Mutating a minibinder against a stress-response A/B barrel protein

The target is a stress-response A/B barrel domain-containing protein from Pseudomonadota.

Target sequence: MVRHVVIFSWRPECDAGQIERFKTALCELAHELRALVSIDHGPDLSYRDGNGDYGLVAAFADRAAWDAYQAHPKHKAFVHDFVTPIQASRLTIQFEGVSAA

Starting 82-residue binder: SRAPSLPQQLVRLRYSLRNFRAARERHAAGEISARELRAYLELLQRVLRKVLLRIARVGPGALSEAERAEVEGIIREVERHA

Predicted structure:
């Protein structure tokens, strides 16, 4: 199982309405592509200084599912329409589990 | 990229406050729902919380006297609408 983690940081001028539309669109994308991916996501809880703004954890059965998601037209459109307008930066990793934490 | 500096966090705080105040006017005019207005308050609260966490870590000298008064005023405004 391949896990994909994204930590988003929003632009300073980012409007809360834009963030809400991003959240709705991401829920819709996750449902539409549920054969490829499972996605959990939400705003940072502000437990520590230096955190990002929004977290996403995705799980794929294998590398082929991850590749298909990355290339999927709906994923590309989602990034273009809802992520690019509000994102200042993001940090990502892909990993497979080593041990229970 | 790296976490925002305190000056960058203050810029974000000022944008969030301006957007919240504008959202209050839009709600009063019937242009947005109460749920939408709440989203603006929630973003303002999260941004304010990040500023307060940074000030707690860096110490009271992190802000000028004017900036401290500004943040304190924002705290009071948020409290009136919470």
């Amino acid at each position: 199982m391949v896990r994909h983690v994204v930590i988003f940081s929003w632009r300073p001028e980012c409007d809360a309405g834009q963030i809400e539309r991003f959240k709705t669109a991401l829920c819709e994308l996750a449902h539409e592509l549920r054969a490829l991916v499972s996605i959990d996501h939400g705003p940072d809880l502000s437990y520590r200084d230096g955190n990002g703004d929004y977290g996403l954890v995705a799980a794929f059965a294998d590398r082929a599912a991850w590749d298909a998601y990355q290339a999927h037209p709906k994923h590309k459109a989602f990034v273009h329409d809802f992520v690019t307008p509000i994102q200042a930066s993001r940090l990502t990793i892909q990993f497979e589990g080593v041990s229970a934490a | 990229s790296r976490a925002p500096s305190l000056p960058q966090q203050l810029v974000r705080l000022r944008y969030s406050l301006r957007n919240f105040r504008a959202a209050r006017e839009r709600h009063a005019a019937g242009e947005i729902s109460a749920r939408e207005l709440r989203a603006y308050l929630e973003l303002l609260q999260r941004v304010l919380r990040k500023v307060l966490l940074r000030i707690a870590r860096v110490g009271p000298g992190a802000l000028s006297e004017a900036e401290r008064a500004e943040v304190e005023g924002i705290i009071r405004e948020v409290e009136r609408h919470a």

All structures and binding effects here are computed predictions, not measurements.

Problem 1. The first baseline is the starting binder. Its Val11, in helix 1, grazes target Pro12, while in helix 2 Leu53 rests on target Ser46 and Arg54 forms a salt bridge with target Asp49. With isoleucine in place of Val11, alanine in place of Leu53 and glutamate in place of Arg54, will predicted binding be worse?

Solution. Yes, far worse, with no reliable pose. Glutamate may repel Asp49, and alanine offers less surface.

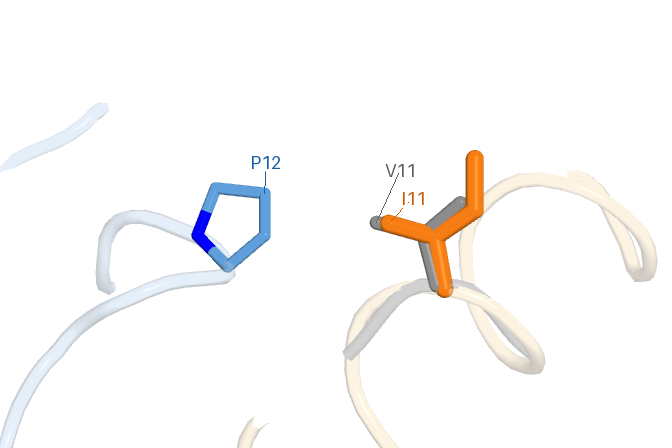
Isoleucine in place of Val11, overlaid on the baseline pose near target Pro12, with the old side chain gray, the new orange and target residues blue. Each close-up shows one of several predicted models, with close polar atoms joined by dashes; the discussion ignores those that don't recur across predictions.

Problem 2. Binder Ser1, in a loop, brushes target Ser89. Arg12, in helix 1, touches target Pro12, pairs with Asp53 and hydrogen-bonds to Trp10's backbone. Do glycine in place of Ser1 and leucine in place of Arg12 reduce the predicted hold?

Solution. Yes, greatly, and the pose becomes uncertain. Leucine can make neither of arginine's polar bonds, a likely cost.

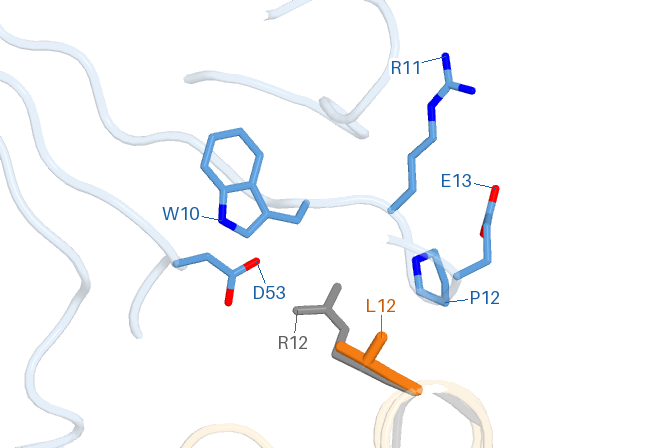
Leucine in place of Arg12, overlaid on the baseline pose near target Trp10, Pro12 and Asp53.

Problem 3. Binder Arg46, in helix 2, lies against target Pro43. Say whether lysine in place of Arg46, with glutamate in place of Arg54, the partner of target Asp49, affects binding.

Solution. It seems to: predicted binding weakens sharply, without a dependable pose. Lysine preserves the charge, so suspicion falls on the reversal at 54.

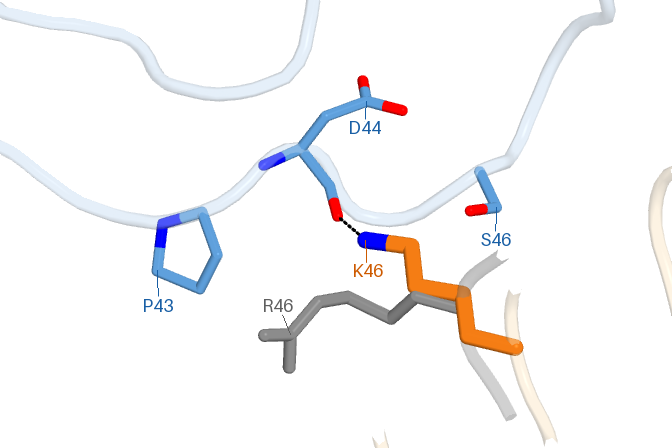
Lysine in place of Arg46, near target Pro43, Asp44 and Ser46.

Problem 4. In helix 2, binder Arg49 touches target Ser46, while Lys50 pairs with target Asp44 and hydrogen-bonds to Gly52's backbone. Are tyrosine in place of Arg49 and leucine in place of Lys50 neutral together?

Solution. No, they are predicted to be very detrimental, and placement is unclear. Removing two positive charges beside an acidic loop may be responsible.

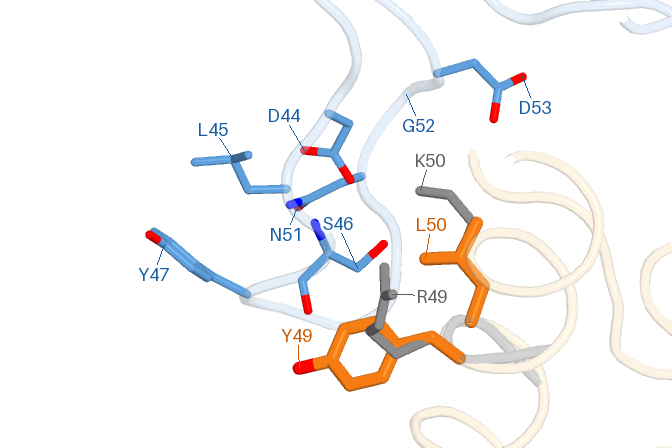
Tyrosine in place of Arg49 and leucine in place of Lys50, overlaid on the baseline pose near target Asp44, Ser46 and Gly52.

Problem 5. Binder Ala39, in helix 2, meets Glu20 on a target helix. With isoleucine in place of Ala39 and serine in place of Arg54, the partner of target Asp49, would binding be weaker or stronger?

Solution. Much weaker, by prediction, with no trustworthy pose. Serine is short and uncharged, so the lost salt bridge could matter.

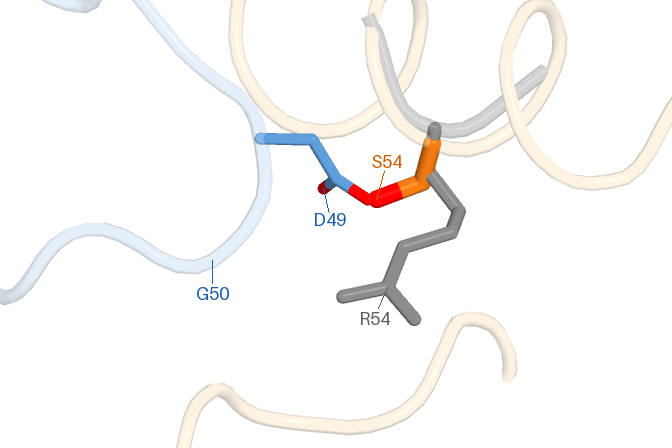
Serine in place of Arg54, overlaid on the baseline pose near target Asp49 and Gly50.

Problem 6. Binder Leu43, in helix 2, sits against target Ala16 and Ile19; Lys50 holds target Asp44 and Gly52. Will methionine in place of Leu43 and isoleucine in place of Lys50 bind worse?

Solution. Yes, predicted binding is worse, and the pose is unresolved. Methionine stays hydrophobic, making the loss of lysine's polar bonds the likelier cause.

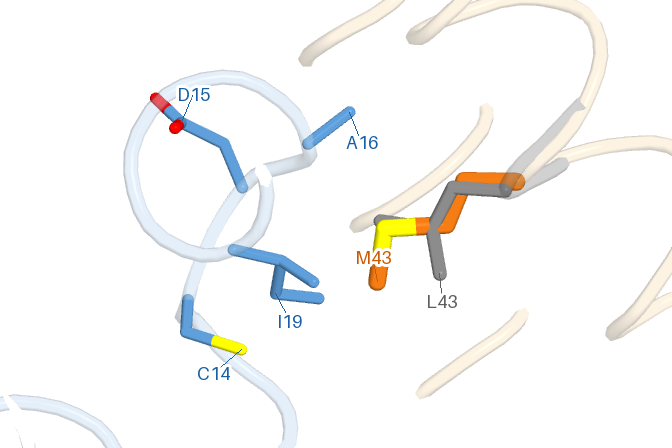
Methionine in place of Leu43, near target Ala16 and Ile19.

Problem 7. Binder Ala39 and Arg54 contact target Glu20 and Asp49, respectively. Do serine in place of Ala39 and aspartate in place of Arg54 loosen the hold?

Solution. Yes, the predicted hold is reduced, with no secure placement. Repulsion from Asp49 is plausible, though the contacts cannot explain why the drop is smaller than in round 5.

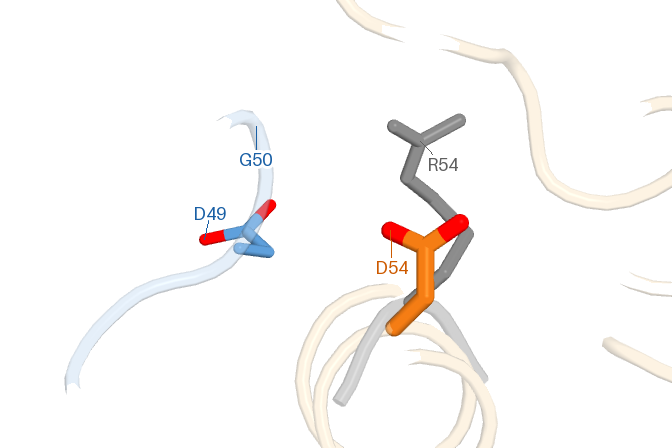
Aspartate in place of Arg54, near target Asp49 and Gly50.

Problem 8. In helix 1, binder Tyr15 covers target Pro12 and Glu13, beside Arg12's bonds to target Trp10 and Asp53. Say whether isoleucine in place of Arg12 and leucine in place of Tyr15 affect binding.

Solution. They seem to: modelled binding weakens greatly, and no clear pose emerges. Both a charge and a ring suited to proline disappear; either could matter.

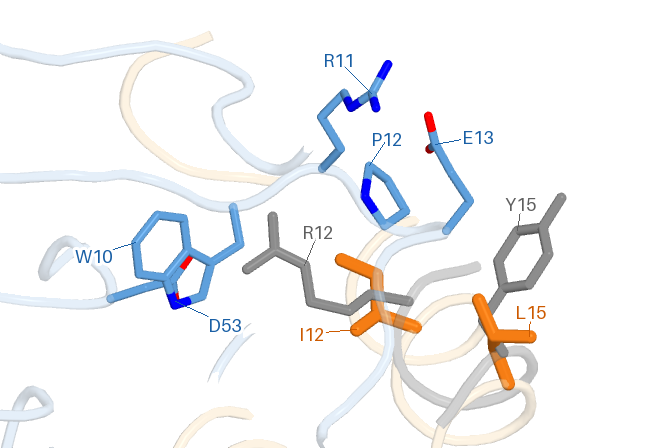
Isoleucine in place of Arg12 and leucine in place of Tyr15, near target Trp10, Pro12, Glu13 and Asp53.

Problem 9. Binder Tyr40, in helix 2, lies against target Asp15 and Ala16, hydrogen-bonding to the former; Tyr15 covers target Pro12 and Glu13. Are glutamate in place of Tyr15 and asparagine in place of Tyr40 neutral?

Solution. No, the predicted harm is large and the pose doubtful. Two broad rings are gone, and glutamate may repel Glu13.

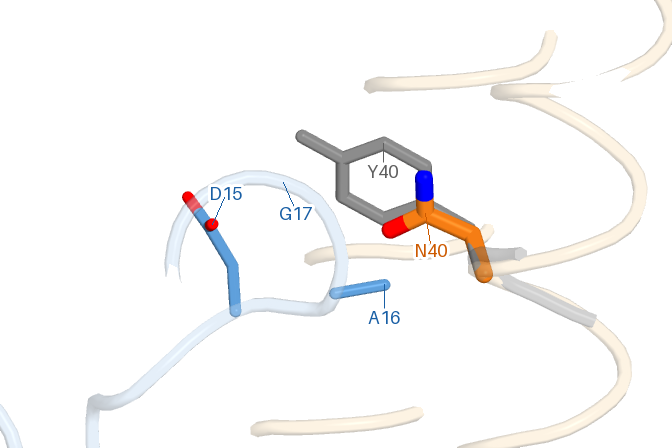
Asparagine in place of Tyr40, near target Asp15, Ala16 and Gly17.

Problem 10. Binder Asn19, in helix 1, skims target Glu13, Cys14 and Asp15; Arg12 bonds to target Trp10 and Asp53. Would valine in place of both Arg12 and Asn19 weaken or strengthen binding?

Solution. The prediction is much weaker, with no settled pose. As in rounds 2 and 8, a hydrophobic residue at 12 cannot pair with Asp53, a plausible shared cause.

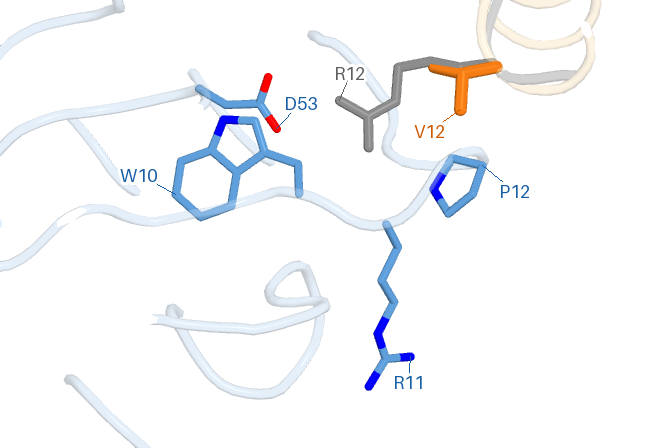
Valine in place of Arg12, overlaid on the baseline pose near target Trp10, Pro12 and Asp53.

Problem 11. Binder Arg2, in a loop, has no lasting target contact, and Arg46 touches target Pro43. Will asparagine in place of Arg2 and tryptophan in place of Arg46 bind worse?

Solution. No, predicted binding is better, and both mutations enter the baseline. Trp46 hydrogen-bonds to target Asp44's backbone and leans on Asp53. Asn2 stays uninvolved, while Arg12 loses its bond to target Trp10. Tryptophan's broad ring and hydrogen-bond donor probably account for the gain, though it is not tested alone.

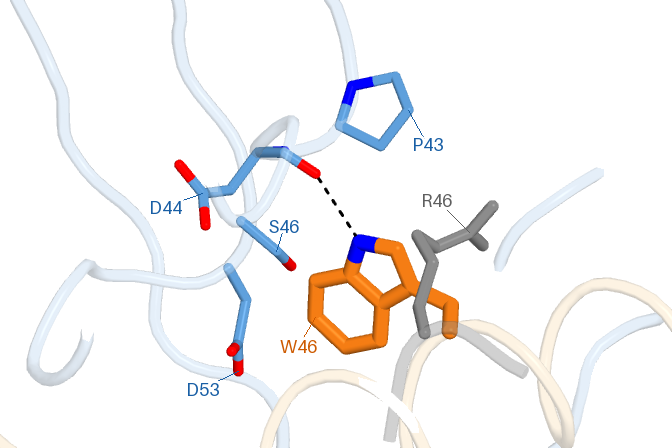
Tryptophan in place of Arg46, near target Pro43, Asp44 and Asp53.

Problem 12. Binder Leu17, in helix 1, makes no regular target contact; Tyr40 engages target Asp15 and Ala16. Do isoleucine in place of Leu17 and tryptophan in place of Tyr40 reduce the hold?

Solution. Yes, the predicted hold is far poorer, with no convincing pose. Tryptophan lacks the hydroxyl suited to Asp15 and may fit badly, or isoleucine may disturb its helix.

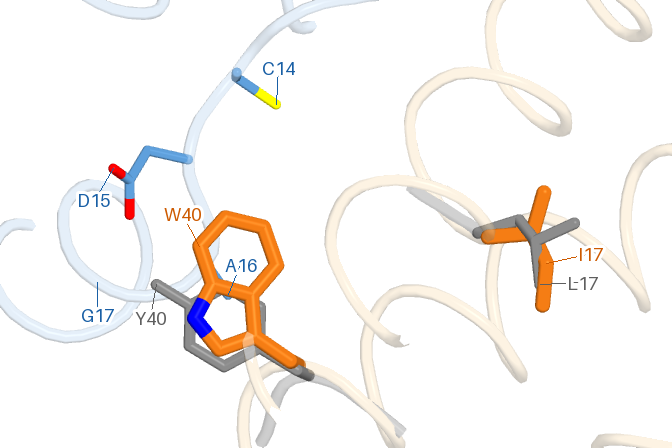
Tryptophan in place of Tyr40 and isoleucine in place of Leu17, with target Asp15, Ala16 and Gly17.

Problem 13. Binder Tyr15 covers target Pro12 and Glu13, and Ala39 meets target Glu20. Say whether histidine in place of Tyr15 and arginine in place of Ala39 affect binding.

Solution. They seem to: computed binding falls steeply, leaving placement uncertain. Histidine may cover Pro12 less well, or arginine may be too bulky despite its complementary charge.

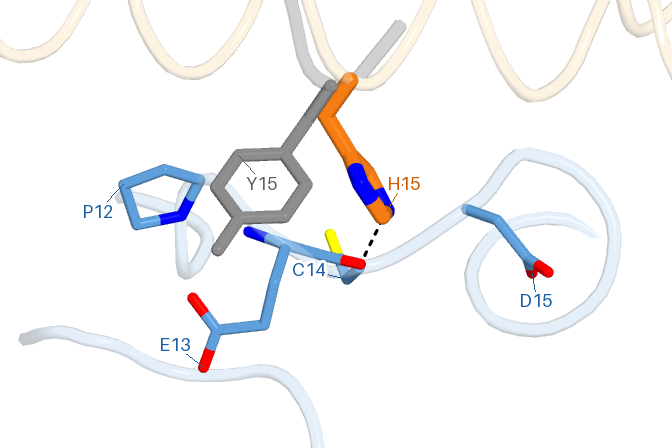
Histidine in place of Tyr15, near target Pro12 and Glu13.

Problem 14. Binder Leu43 now touches target Asp15, Ala16 and Ile19, and Arg54 pairs with target Asp49. Are arginine in place of Leu43 and lysine in place of Arg54 neutral?

Solution. No, they are predicted to be beneficial, and both join the baseline. Arg43 keeps Ala16 and Ile19, presumably through its hydrocarbon stem, and Lys54 keeps the salt bridge. With no new contacts, the gain is unexplained.

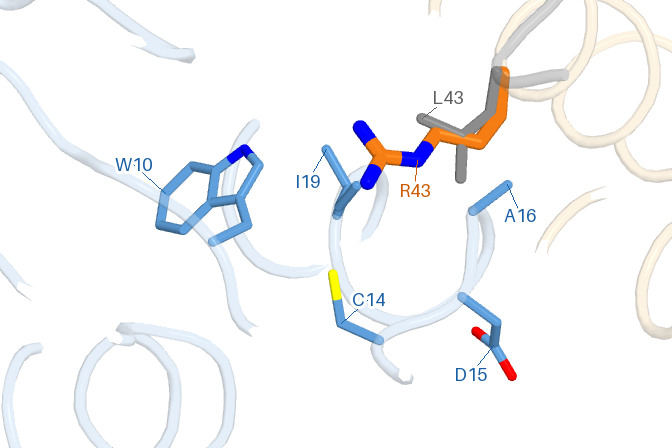
Arginine in place of Leu43, near target Asp15, Ala16 and Ile19.

Problem 15. Binder Ala39 meets target Glu20, Leu53 now spans target Ser46, Arg48 and Asp49, and Ala66, in helix 3, has no stable target contact. Would valine in place of Ala39, arginine in place of Leu53 and glutamate in place of Ala66 bind weaker or stronger?

Solution. Far weaker, the prediction says. Val39 adds target Ala16, and Glu66 stays uninvolved. Arg53 hydrogen-bonds to target Tyr47's backbone but gives up Ser46 and Asp49. That loss, and a like charge against Arg48, may outweigh the new bond.

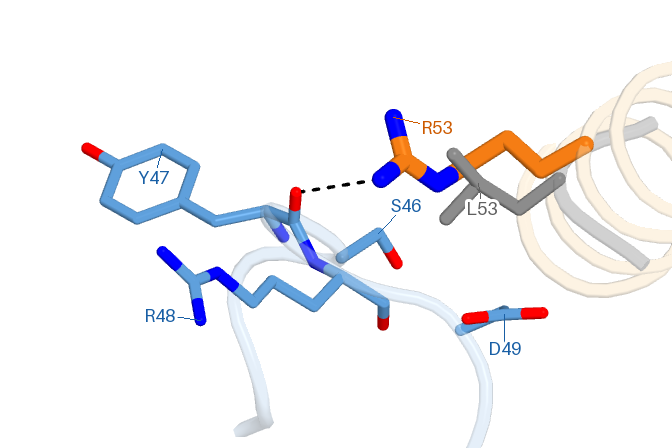
Arginine in place of Leu53, near target Ser46, Tyr47, Arg48 and Asp49.

Problem 16. Binder Ser16, in helix 1, has no consistent target contact; Ala39 meets target Glu20, and Arg43 touches target Ala16 and Ile19. Will threonine in place of Ser16, valine in place of Ala39 and phenylalanine in place of Arg43 bind worse?

Solution. No, better by prediction, and the baseline takes all three. Thr16 remains uninvolved, Val39 adds Ala16, and Phe43 retains Ala16 and Ile19. Fuller hydrophobic cover of this target helix may help. Valine's presence here also suggests that round 15's drop came from its companions.

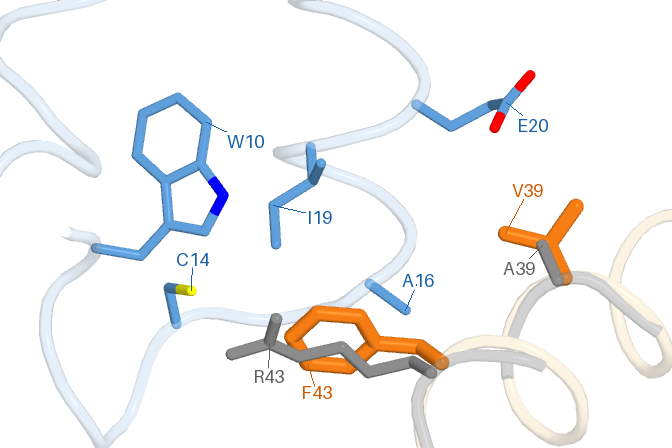
Valine in place of Ala39 and phenylalanine in place of Arg43, near target Ala16, Ile19 and Glu20.

Problem 17. Binder Leu53 spans target Ser46, Arg48 and Asp49, and Lys54 pairs with Asp49. Do phenylalanine in place of Leu53 and glutamine in place of Lys54 reduce the hold?

Solution. Yes, the predicted hold drops greatly. Phe53 adds target Tyr47, while Gln54 trades the salt bridge for a hydrogen bond. Lost charge is a likely cause, though the larger ring may contribute.

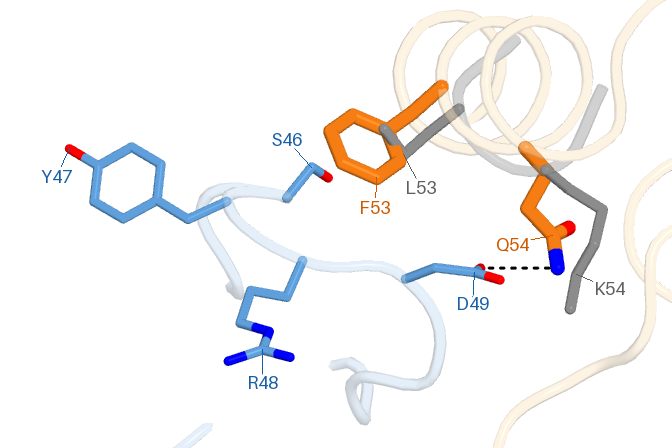
Phenylalanine in place of Leu53 and glutamine in place of Lys54, near target Ser46, Tyr47, Arg48 and Asp49.

The best design is the round 16 baseline, carrying Asn2, Thr16, Val39, Phe43, Trp46 and Lys54. It has a confidently modelled interface and is predicted to bind far better than the start.

Final sequence: SNAPSLPQQLVRLRYTLRNFRAARERHAAGEISARELRVYLEFLQWVLRKVLLKIARVGPGALSEAERAEVEGIIREVERHA

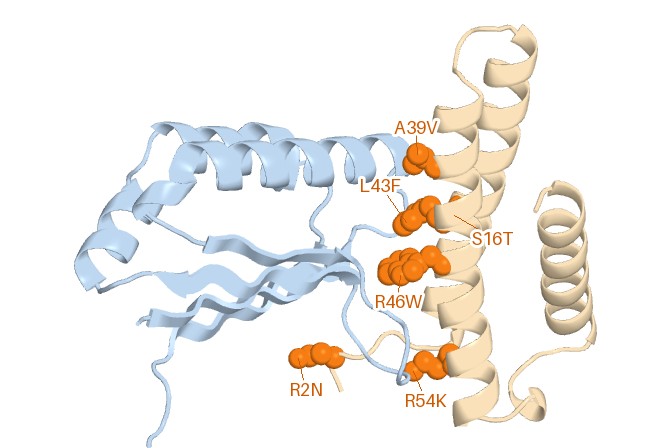
The final complex, with the target pale blue, the binder pale orange and side chains differing from the start as orange spheres.

The predictions favor positive binder residues facing the target's aspartates: Arg12 for Asp53, Lys50 for Asp44, and lysine or arginine at 54 for Asp49. They also favor binder Trp46 at target Asp44 and Asp53, Val39 and Phe43 against the target helix around Ala16, and Leu53 along the target loop from Ser46 to Asp49. Binder Tyr15 appears to suit target Pro12, and Tyr40 target Asp15.

They disfavor neutralizing or reversing those three charges, replacing either tyrosine, or putting alanine, arginine or phenylalanine at binder position 53. Every round combines mutations, so each single-position preference remains an inference.